Designing a minibinder against an FAD/NAD(P)-binding domain-containing protein

The binder covers a patch of the target made up of the end of a helix, an exposed strand edge, and the neighbouring strands and loops. Hydrophobic side chains lie in the middle, with arginines to one side and acidic residues to the other. The target is an FAD/NAD(P)-binding domain-containing protein from Actinomycetota, and the binder has 64 residues.

Target sequence: MAKIPTHDVIIVGGGAAGLSAGLVLARAQADVLIIDSGHPRNAPAHQMHGFLSRDGMDPKGFLEAGRREFVSYNGAIIHSTVSQAAGQAGSFRLTLDDGSAETTRAILVATGLSDDLSLVPGMHERWGTLVHHCPYCHGYEVSSQRISVIGGQAREMSIKQAGLLRRYSDAVTFVTNDIQLEQAERNRLEAIGVRIIEGLVTHLNGAFGTLTSIALSDGSVVDSDAVFIAPTQHPHDTLLRALGCSVSDVSGLVTTDGFGQTSVPGVWAAGNVVSPTAQVITAAGAGGASAIAINGWLLHHDIDAAVAARN

Starting binder: MEEITREEFQELISDPRNEKARRYFERYGSKGARYRFEIERENGQLFLRFTNIDTGNSVEARLE

In silico complex, binder last:
């Protein structure tokens, strides 16, 4: 016997994109469930910047406020992990890690990404406070300080960061780490006043969560008050791939249209899972846009069913 | 959020207006598991959380 789905929409992931979508859908009178494992990308950061009217807000408090807003409109949140998703448009089943299951008409995957911080010892302890990845988010807070950029991982982004940071400080050093700069790249960085130091980074120095320098393999150090790095990013797209969503051969990301619809009917994706460079306000906006598209999809199917029932 | 007893929680969800919250507890409240029950009143609304102490999994919903 076919079961009628319990929910209109299940949102997997309770970050900015998921909560924004949930809020819009719950206010639109949809039956919405968020399932969130509690692994936010920016957990160690103390302040967020670049979200209009919320500048300087604690990211954990920001999400807590969002959860309260969503639940206040009769949304529900299960704090657990989705281990499996299967089915088709109008009739999906999501299995949780305790073996329980939820059913829904549509799915929005807003599961974010993780940053690979394993390459430089001392980085995890300082992530979000003294080690940053976004000049727009934290460059202002380290203005006029001794700023080092560690090369590698996302090579082109590392070089771009060094250039951007010269707007914030006269003391910007690019430490090449495991990349080799082309002469043209070196010339451009030096022309704007970036100091280049060649050397493989071994660890970060500083007593009890402070930062004083970057240590190089030759035993030298680079005095630093703040560090920027462009780590490798891992979108949490396992559920989307398991559902059969198309993946771009160029980007390696699940393909969506401008409103987050995937190649699989009834499945949307929003936020860092499909837009790794999106800032929090952009991820929240994408979530809201997807919510409106999903609601339109639900309406279309409700109207079709009502028309069919009259015949 | 303020912790309440299981008895206080069960009285709250027995109210017909709280059918949605009761259904979540019936579906996710494992027999033999220990739970922490929490409530908070805010802006004329009552919020609920119940947490499986053994797994850390929890459910949040609005009452009434």
């Amino acid at each position: 016997m076919a079961k009628i789905p319990t929910h209109d929409v299940i949102i997997v992931g309770g970050g900015a994109a998921g909560l924004s979508a949930g809020l819009v859908l719950a206010r639109a009178q949809a039956d919405v469930l968020i399932i969130d494992s509690g692994h936010p990308r920016n957990a160690p950061a103390h302040q967020m910047h670049g979200f209009l009217s919320r500048d300087g807000m604690d990211p954990k408090g920001f999400l807590e406020a969002g959860r309260r807003e969503f639940v206040s409109y009769n949304g529900a949140i299960i704090h657990s992990t989705v281990s499996q998703a299967a089915g088709q448009a109008g009739s999906f089943r999501l299995t949780l890690d305790d073996g329980s299951a939820e059913t829904t008409r549509a799915i929005l995957v807003a599961t974010g990404l993780s940053d690979d911080l394993s390459l430089v010892p001392g980085m995890h302890e300082r992530w979000g406070t003294l080690v940053h990845h976004c000049p727009y988010c934290h460059g202002y807070e380290v203005s006029s300080q001794r700023i080092s950029v560690i090369g590698g991982q996302a090579r082109e982004m590392s070089i771009k960061q060094a250039g951007l940071l010269r707007r914030y400080s006269d003391a910007v050093t690019f430490v090449t780490n495991d990349i080799q700069l082309e002469q043209a790249e070196r010339n451009r960085l030096e022309a704007i006043g970036v100091r280049i130091i060649e050397g493989l980074v071994t660890h970060l120095n500083g007593a009890f969560g402070t930062l004083t320098s970057i240590a190089l393999s030759d035993g030298s150090v680079v005095d630093s008050d703040a560090v920027f790095i462009a780590p490798t990013q891992h979108p949490h797209d396992t559920l989307l791939r398991a559902l059969g969503c198309s993946v771009s051969d160029v980007s390696g990301l699940v393909t969506t249209d401008g409103f987050g619809q995937t190649s699989v009917p009834g499945v949307w994706a929003a936020g860092n899972v499909v837009s790794p460079t999106a800032q929090v306000i952009t991820a929240a906006g994408a979530g809201g846009a997807s919510a409106i598209a999903i609601n339109g999809w639900l309406l279309h199917h409700d109207i079709d069913a009502a028309v069919a029932a009259r015949n | 959020m303020e912790e309440i007893t299981r008895e206080e929680f069960q009285e709250l969800i027995s109210d017909p207006r709280n059918e949605k919250a009761r259904r979540y507890f019936e579906r996710y409240g494992s027999k033999g598991a220990r739970y922490r029950f929490e409530i908070e009143r805010e802006n004329g609304q009552l919020f609920l959380r119940f947490t499986n102490i053994d797994t850390g999994n929890s459910v949040e919903a609005r009452l009434e």

At the outset, the binder's third strand pairs with the target's backbone at Ile77 and His79. Its second helix lies across target Ile78, and its first two strands face the target helix carrying Arg68, Val71 and Ser72. All structures and outcomes here are computed predictions, not laboratory measurements. Each variant is compared with its parent, the best design up to that point.

1. Would the Glu60Arg/Arg62Lys variant bind the target more weakly than the parent, or more strongly? Far more weakly, the prediction says. In the parent's third strand, Glu60 pairs with the backbone of target Ile77 and hydrogen-bonds to His79, while Arg62 hydrogen-bonds to target Asn74 and the Ser72 backbone. The variant cannot be placed reliably on the target, so its contacts are unknown. Reversing a charge near the target's arginines could hurt, as could losing the branched tip of binder Arg62. The parent stays.

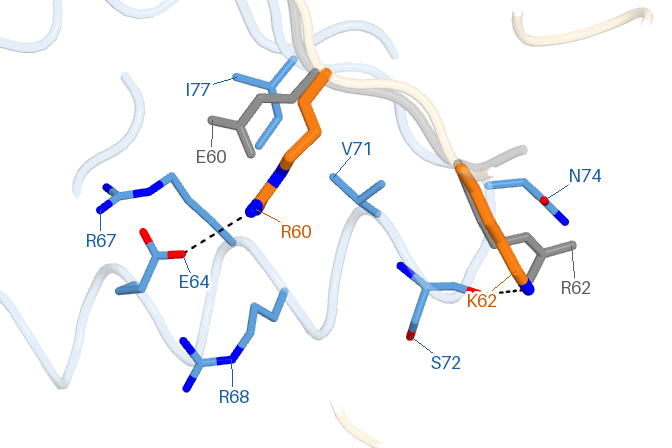
Glu60Arg/Arg62Lys near target Arg67, Arg68, Ser72, Asn74 and Ile77, with old side chains gray, new ones orange and target residues blue. Here and below, any dashes link polar atoms that lie close in one sampled model; the text follows the consensus of the predictions, so the two can differ.

2. True or false: Phe47Tyr/Glu60Leu binds less tightly than the parent. True, as modelled, so it is set aside. Binder Phe47, in the second strand, rests against target Arg68, Val71 and Ser72, whereas tyrosine misses Arg68. Binder Leu60 keeps the backbone pairing and reaches target Val71, but gives up His79. Binder Gln45 also loses its hold on target Ser72. Either change could be responsible.

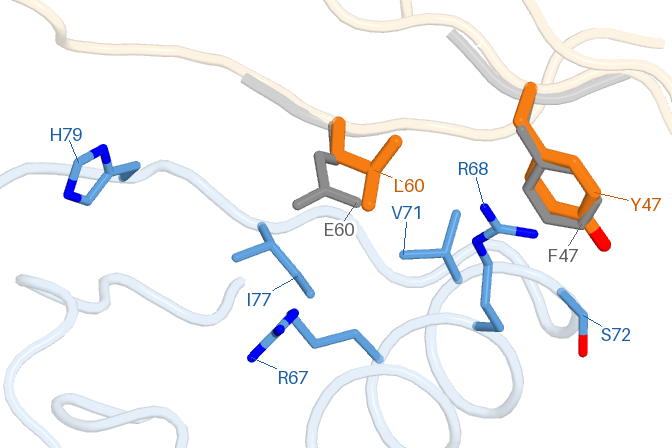
Phe47Tyr/Glu60Leu beside target Arg68, Val71, Ser72, Ile77 and His79.

3. Does Phe47Tyr/Glu60Ile give better affinity than the parent has? No, predicted affinity is poorer, and the parent stays. This time binder Tyr47 retains the neighbours phenylalanine has, and Ile60 touches target Val71 and His79 with the strand pairing intact. Yet the hydrogen bonds from binder position 60 to target His79 and from binder Gln45 to target Ser72 vanish again, suggesting that extra hydrophobic contact does not repay their loss.

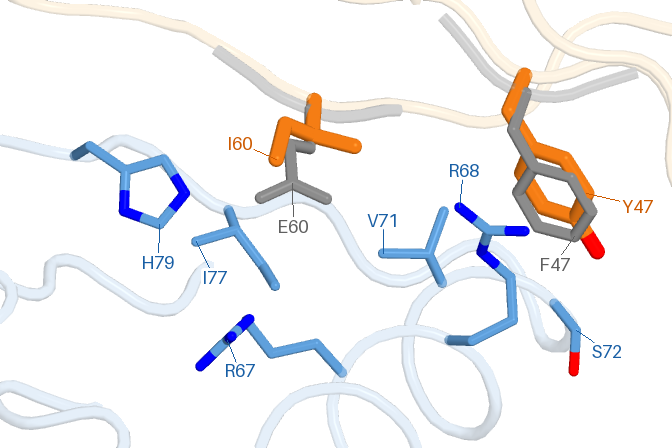
Phe47Tyr/Glu60Ile beside target Arg68, Val71, Ser72, Ile77 and His79.

4. In your opinion, does Gly29Val push affinity up or down? Up, by prediction, and this variant becomes the parent. Position 29 sits in the loop after the binder's second helix, where neither residue makes lasting contact with the target. Contacts therefore do not explain the gain, though valine may usefully stiffen a loop that glycine leaves flexible.

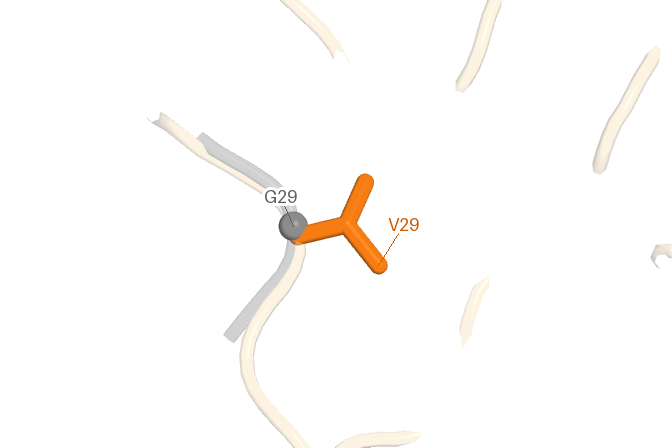
Gly29Val, with no target residue near enough to draw.

5. Would Asn57Asp/Ala61Leu make binding weaker or stronger? Stronger in the prediction, and both third-strand changes are carried forward. In the parent, Asn57 hydrogen-bonds to target Ser80 and Asp97; aspartate keeps only the Ser80 interaction. Binder position 61 just grazes target Val71 and Gly75 as either alanine or leucine. No new contact accounts for the improvement, and neither change can be credited alone.

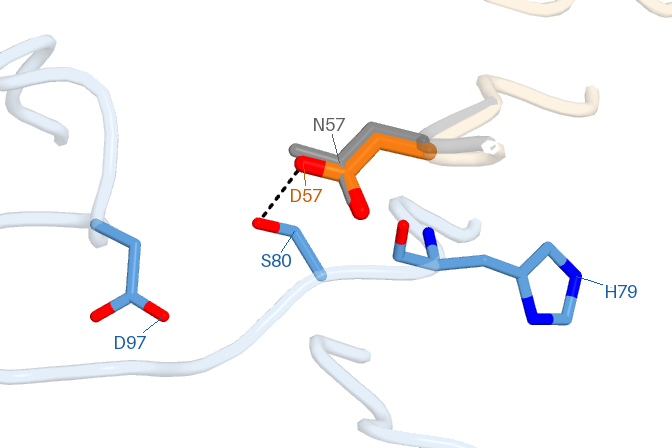
Asn57Asp beside target His79, Ser80 and Asp97.

6. True or false: Lys31Gly/Asp57Ser binds less tightly than the parent. False; computed binding is roughly equal, and the parent is retained. Binder loop position 31 has no stable target partner before or after. Binder Ser57 loses aspartate's hydrogen bond to target Ser80 and only brushes that residue and His79. The bond may be worth little, unless the loop change offsets its loss.

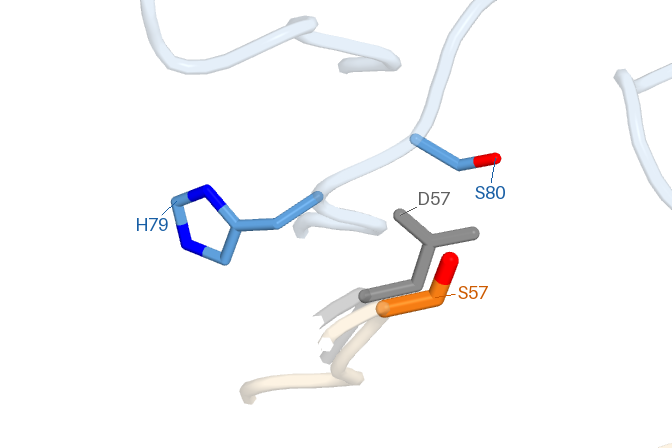
Asp57Ser beside target His79 and Ser80.

7. Does Lys20Glu improve on the parent's affinity? No, it is predicted to lower it, so lysine stays. From the binder's second helix, Lys20 donates a hydrogen bond to the backbone of target Asn74. Glutamate cannot do so and merely skims target Ala76. Binder Arg27 also loses its bond to the target's Ala101 backbone. A positively charged donor probably suits the carbonyl here better than an acid does.

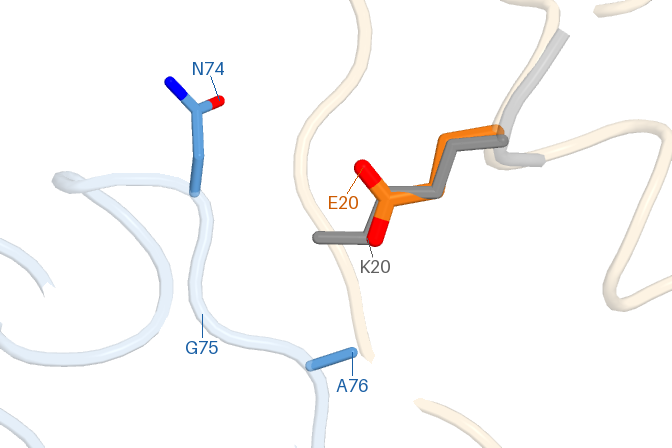
Lys20Glu near target Asn74, Gly75 and Ala76.

8. Which way would you expect Tyr24Phe/Arg27Lys/Ser30Lys to move affinity? Up, as computed, making this the new parent. In the binder's second helix, Phe24 covers target Leu33, Ala76 and Ile78 just as tyrosine does, so the hydroxyl seems dispensable. Binder Lys27 loses arginine's contact with target Ile4 but preserves the Ala101 backbone bond and the Glu102 salt bridge. In the binder's adjoining loop, where Ser30 has no regular partner, Lys30 forms a salt bridge with target Asp98 and a hydrogen bond with Ser100. These additions plausibly explain the gain, although no variant isolates them.

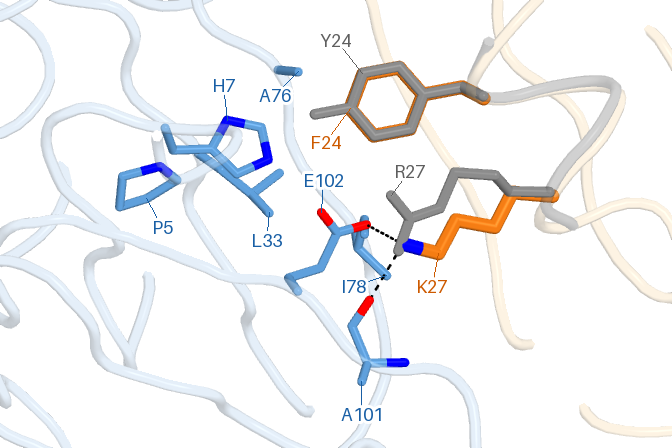
Tyr24Phe/Arg27Lys beside target Leu33, Ala76, Ile78, Ala101 and Glu102.

9. Would Gln45Asn/Ser58Leu/Glu60Tyr bind more weakly than the parent, or more strongly? Far more weakly, by prediction, and it is dropped. The shorter Asn45 in the binder's second strand loses the bond to the target's Ser72 backbone. Binder Leu58 pairs with target His79 as serine does. Binder Tyr60 keeps its backbone pairing, lies against target Arg67, Val71 and Ile77 and hydrogen-bonds to Arg68, but abandons His79. Elsewhere, binder Leu61 gains target Ala76, while binder Tyr28 and Asp57 part from target Ser100 and Ser80, respectively. The added bulk may shift the binder away from that side of the site.

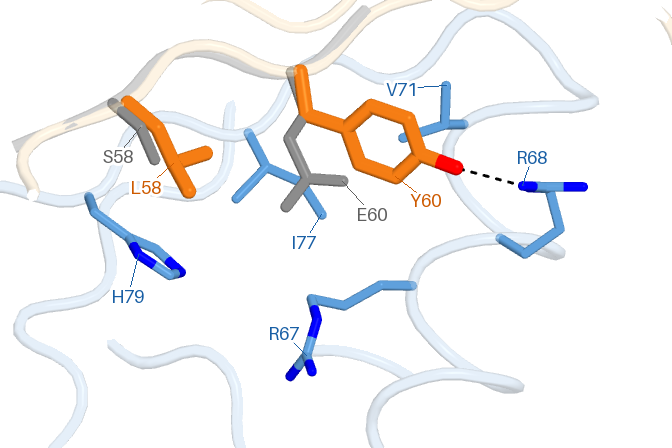
Ser58Leu/Glu60Tyr beside target Arg67, Arg68, Val71, Ile77 and His79.

10. True or false: Tyr28His loosens binding relative to the parent. False; the two are modelled as about equal, and tyrosine stays. In the binder's second helix, Tyr28 nestles among target Ile78, Leu96, Ser100 and Glu102, hydrogen-bonding to the last. Histidine keeps Ile78 and Glu102, loses Leu96 and hydrogen-bonds to Ser100. Binder Lys27 settles against target Glu102, while binder Asp57 comes near the similarly charged target Asp98. The gains and losses may cancel.

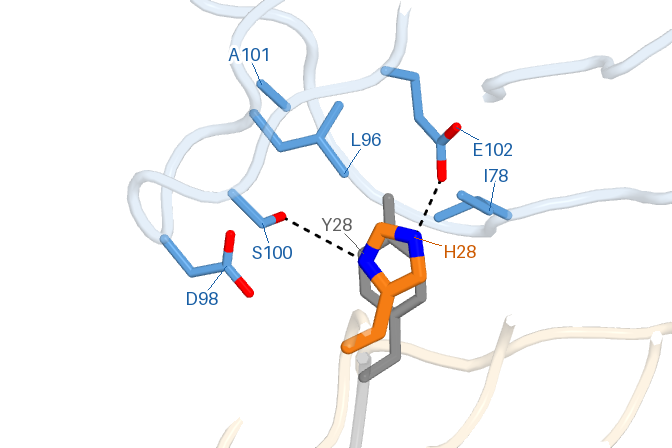
Tyr28His among target Ile78, Leu96, Ser100 and Glu102.

11. Does Glu19Pro give better affinity than the parent has? No, expected affinity is about the same, and the change is not kept. Neither residue engages the target steadily from this spot in the binder's second helix. Proline often disrupts helices, but may be tolerated because it falls early in this one.

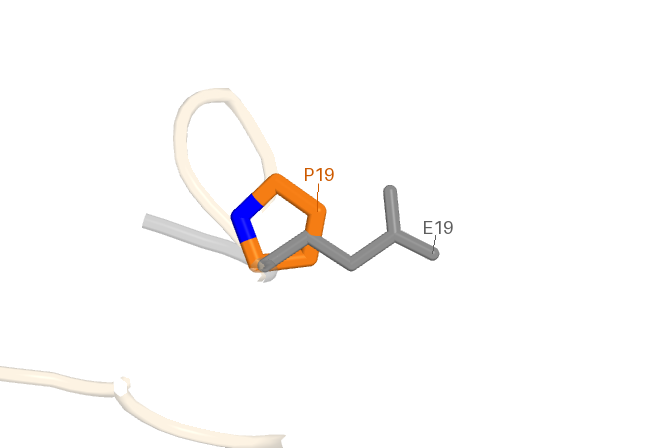
Glu19Pro, with no target residue close enough to show.

12. What is your view: does Gln45Lys raise affinity or lower it? Neither, the prediction suggests, so the parent stands. Binder Lys45 still hydrogen-bonds to the backbone of target Ser72, though it lacks glutamine's snug fit against that residue. Another long donor apparently serves about as well.

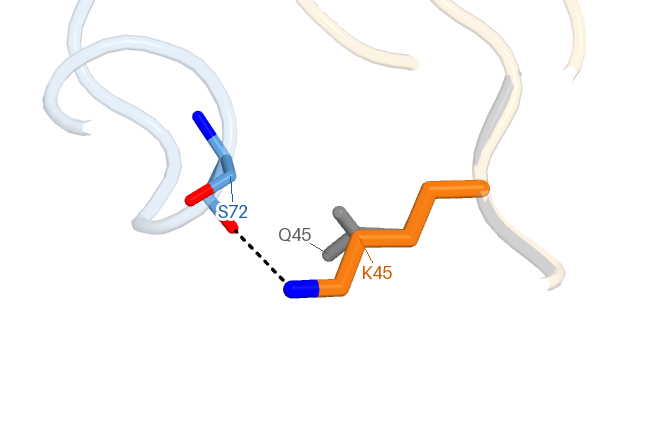
Gln45Lys beside target Ser72.

13. Would Gln45Arg/Asp57Tyr/Leu61Tyr be a weaker binder than the parent, or a stronger one? Weaker, as modelled, and it is discarded. Binder Arg45 keeps the backbone bond to target Ser72 without the close fit. Binder Tyr57 leans on target His79 and Ser80 but loses the Ser80 hydrogen bond, and binder position 61 remains on the fringe. Binder Val59 and Glu60 gain contact with target Ile78 and Ile77, respectively, while binder Tyr28 slips off target Ser100. Larger side chains may disturb the seating, but no single change can be blamed.

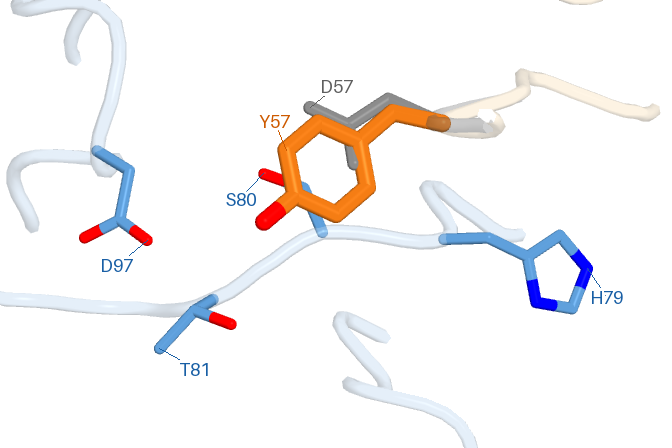
Asp57Tyr near target His79, Ser80, Thr81 and Asp97.

14. True or false: Glu19Pro/Glu64Asn binds less tightly than the parent. False; predicted binding is much the same, and neither change is adopted. Binder position 19 again has no lasting target contact, and the binder's terminal residue 64 only grazes target Asn74 in either form. A new contact between binder Leu61 and target Ala76 brings no evident benefit.

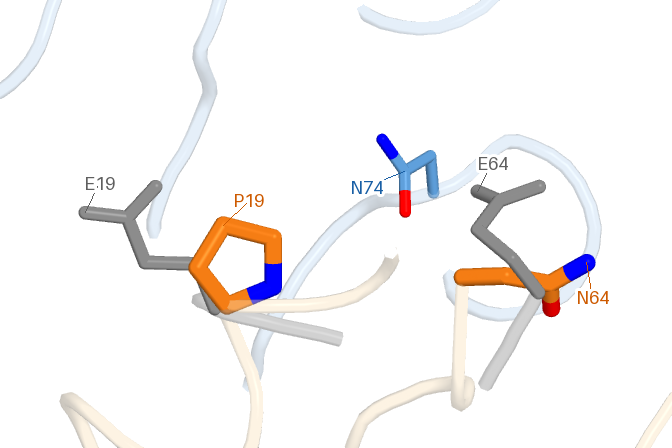
Glu19Pro/Glu64Asn, shown with target Asn74.

15. Does Glu26Asp/Gln45Lys improve affinity over the parent? No, computed affinity is about equal, so the parent remains. Position 26 in the binder's second helix has no stable target partner with either acid. Binder Lys45 only brushes target Ser72 this time, which suggests that glutamine's hydrogen bond there is not essential.

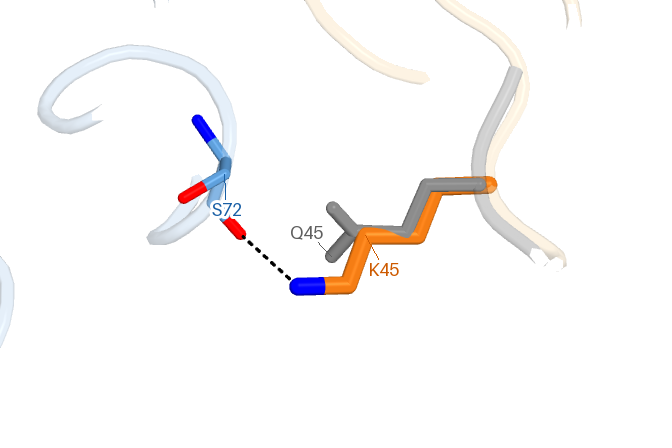
Gln45Lys near target Ser72.

The best design overall is variant 8, which is predicted to bind far better than the starting design. It carries Tyr24Phe/Arg27Lys/Gly29Val/Ser30Lys/Asn57Asp/Ala61Leu.

Final binder: MEEITREEFQELISDPRNEKARRFFEKYVKKGARYRFEIERENGQLFLRFTNIDTGDSVELRLE

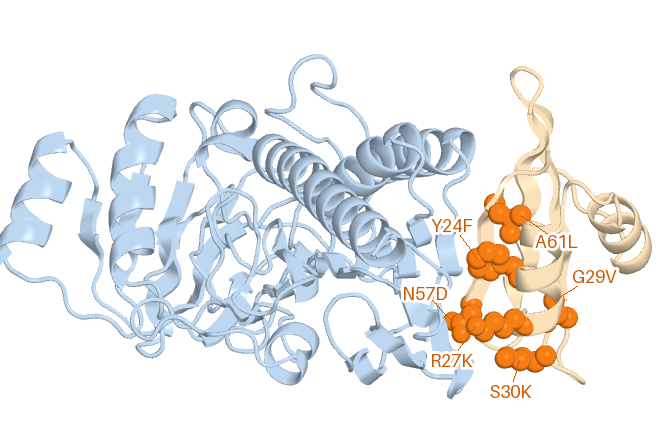
The final complex, with the target pale blue, the binder pale orange and side chains that differ from the start as orange spheres.

Against this target, the predictions favor a binder strand whose positions 58 and 60 pair with the backbone of target His79 and Ile77. Glutamate appears to suit position 60, where it also hydrogen-bonds to target His79: every variant replacing it fares worse, although each carries other changes too. Along the target's helix and the loop after it, the favored binder offers Glu40 and Glu42 to Arg68, lays Phe47 over Arg68, Val71 and Ser72, and uses the positive donors Lys20 and Arg62 around target Ser72 and Asn74.

Over the hydrophobic middle, the predictions favor rings on the binder, with phenylalanine at 24 and tyrosine or histidine at 28. Next to these, binder lysines at 27 and 30 meet target Glu102 and Asp98. Binder Val29 helps without a lasting contact, and Asp57 and Leu61 help when introduced together. Binder position 45 accepts glutamine or lysine, while 19, 26, 31 and 64 tolerate the changes tried. The predictions argue against glutamate at 20 and, less certainly because these changes come in groups, against replacing Glu60 or Arg62, placing tyrosine at 47, or crowding the third strand with large aromatic side chains.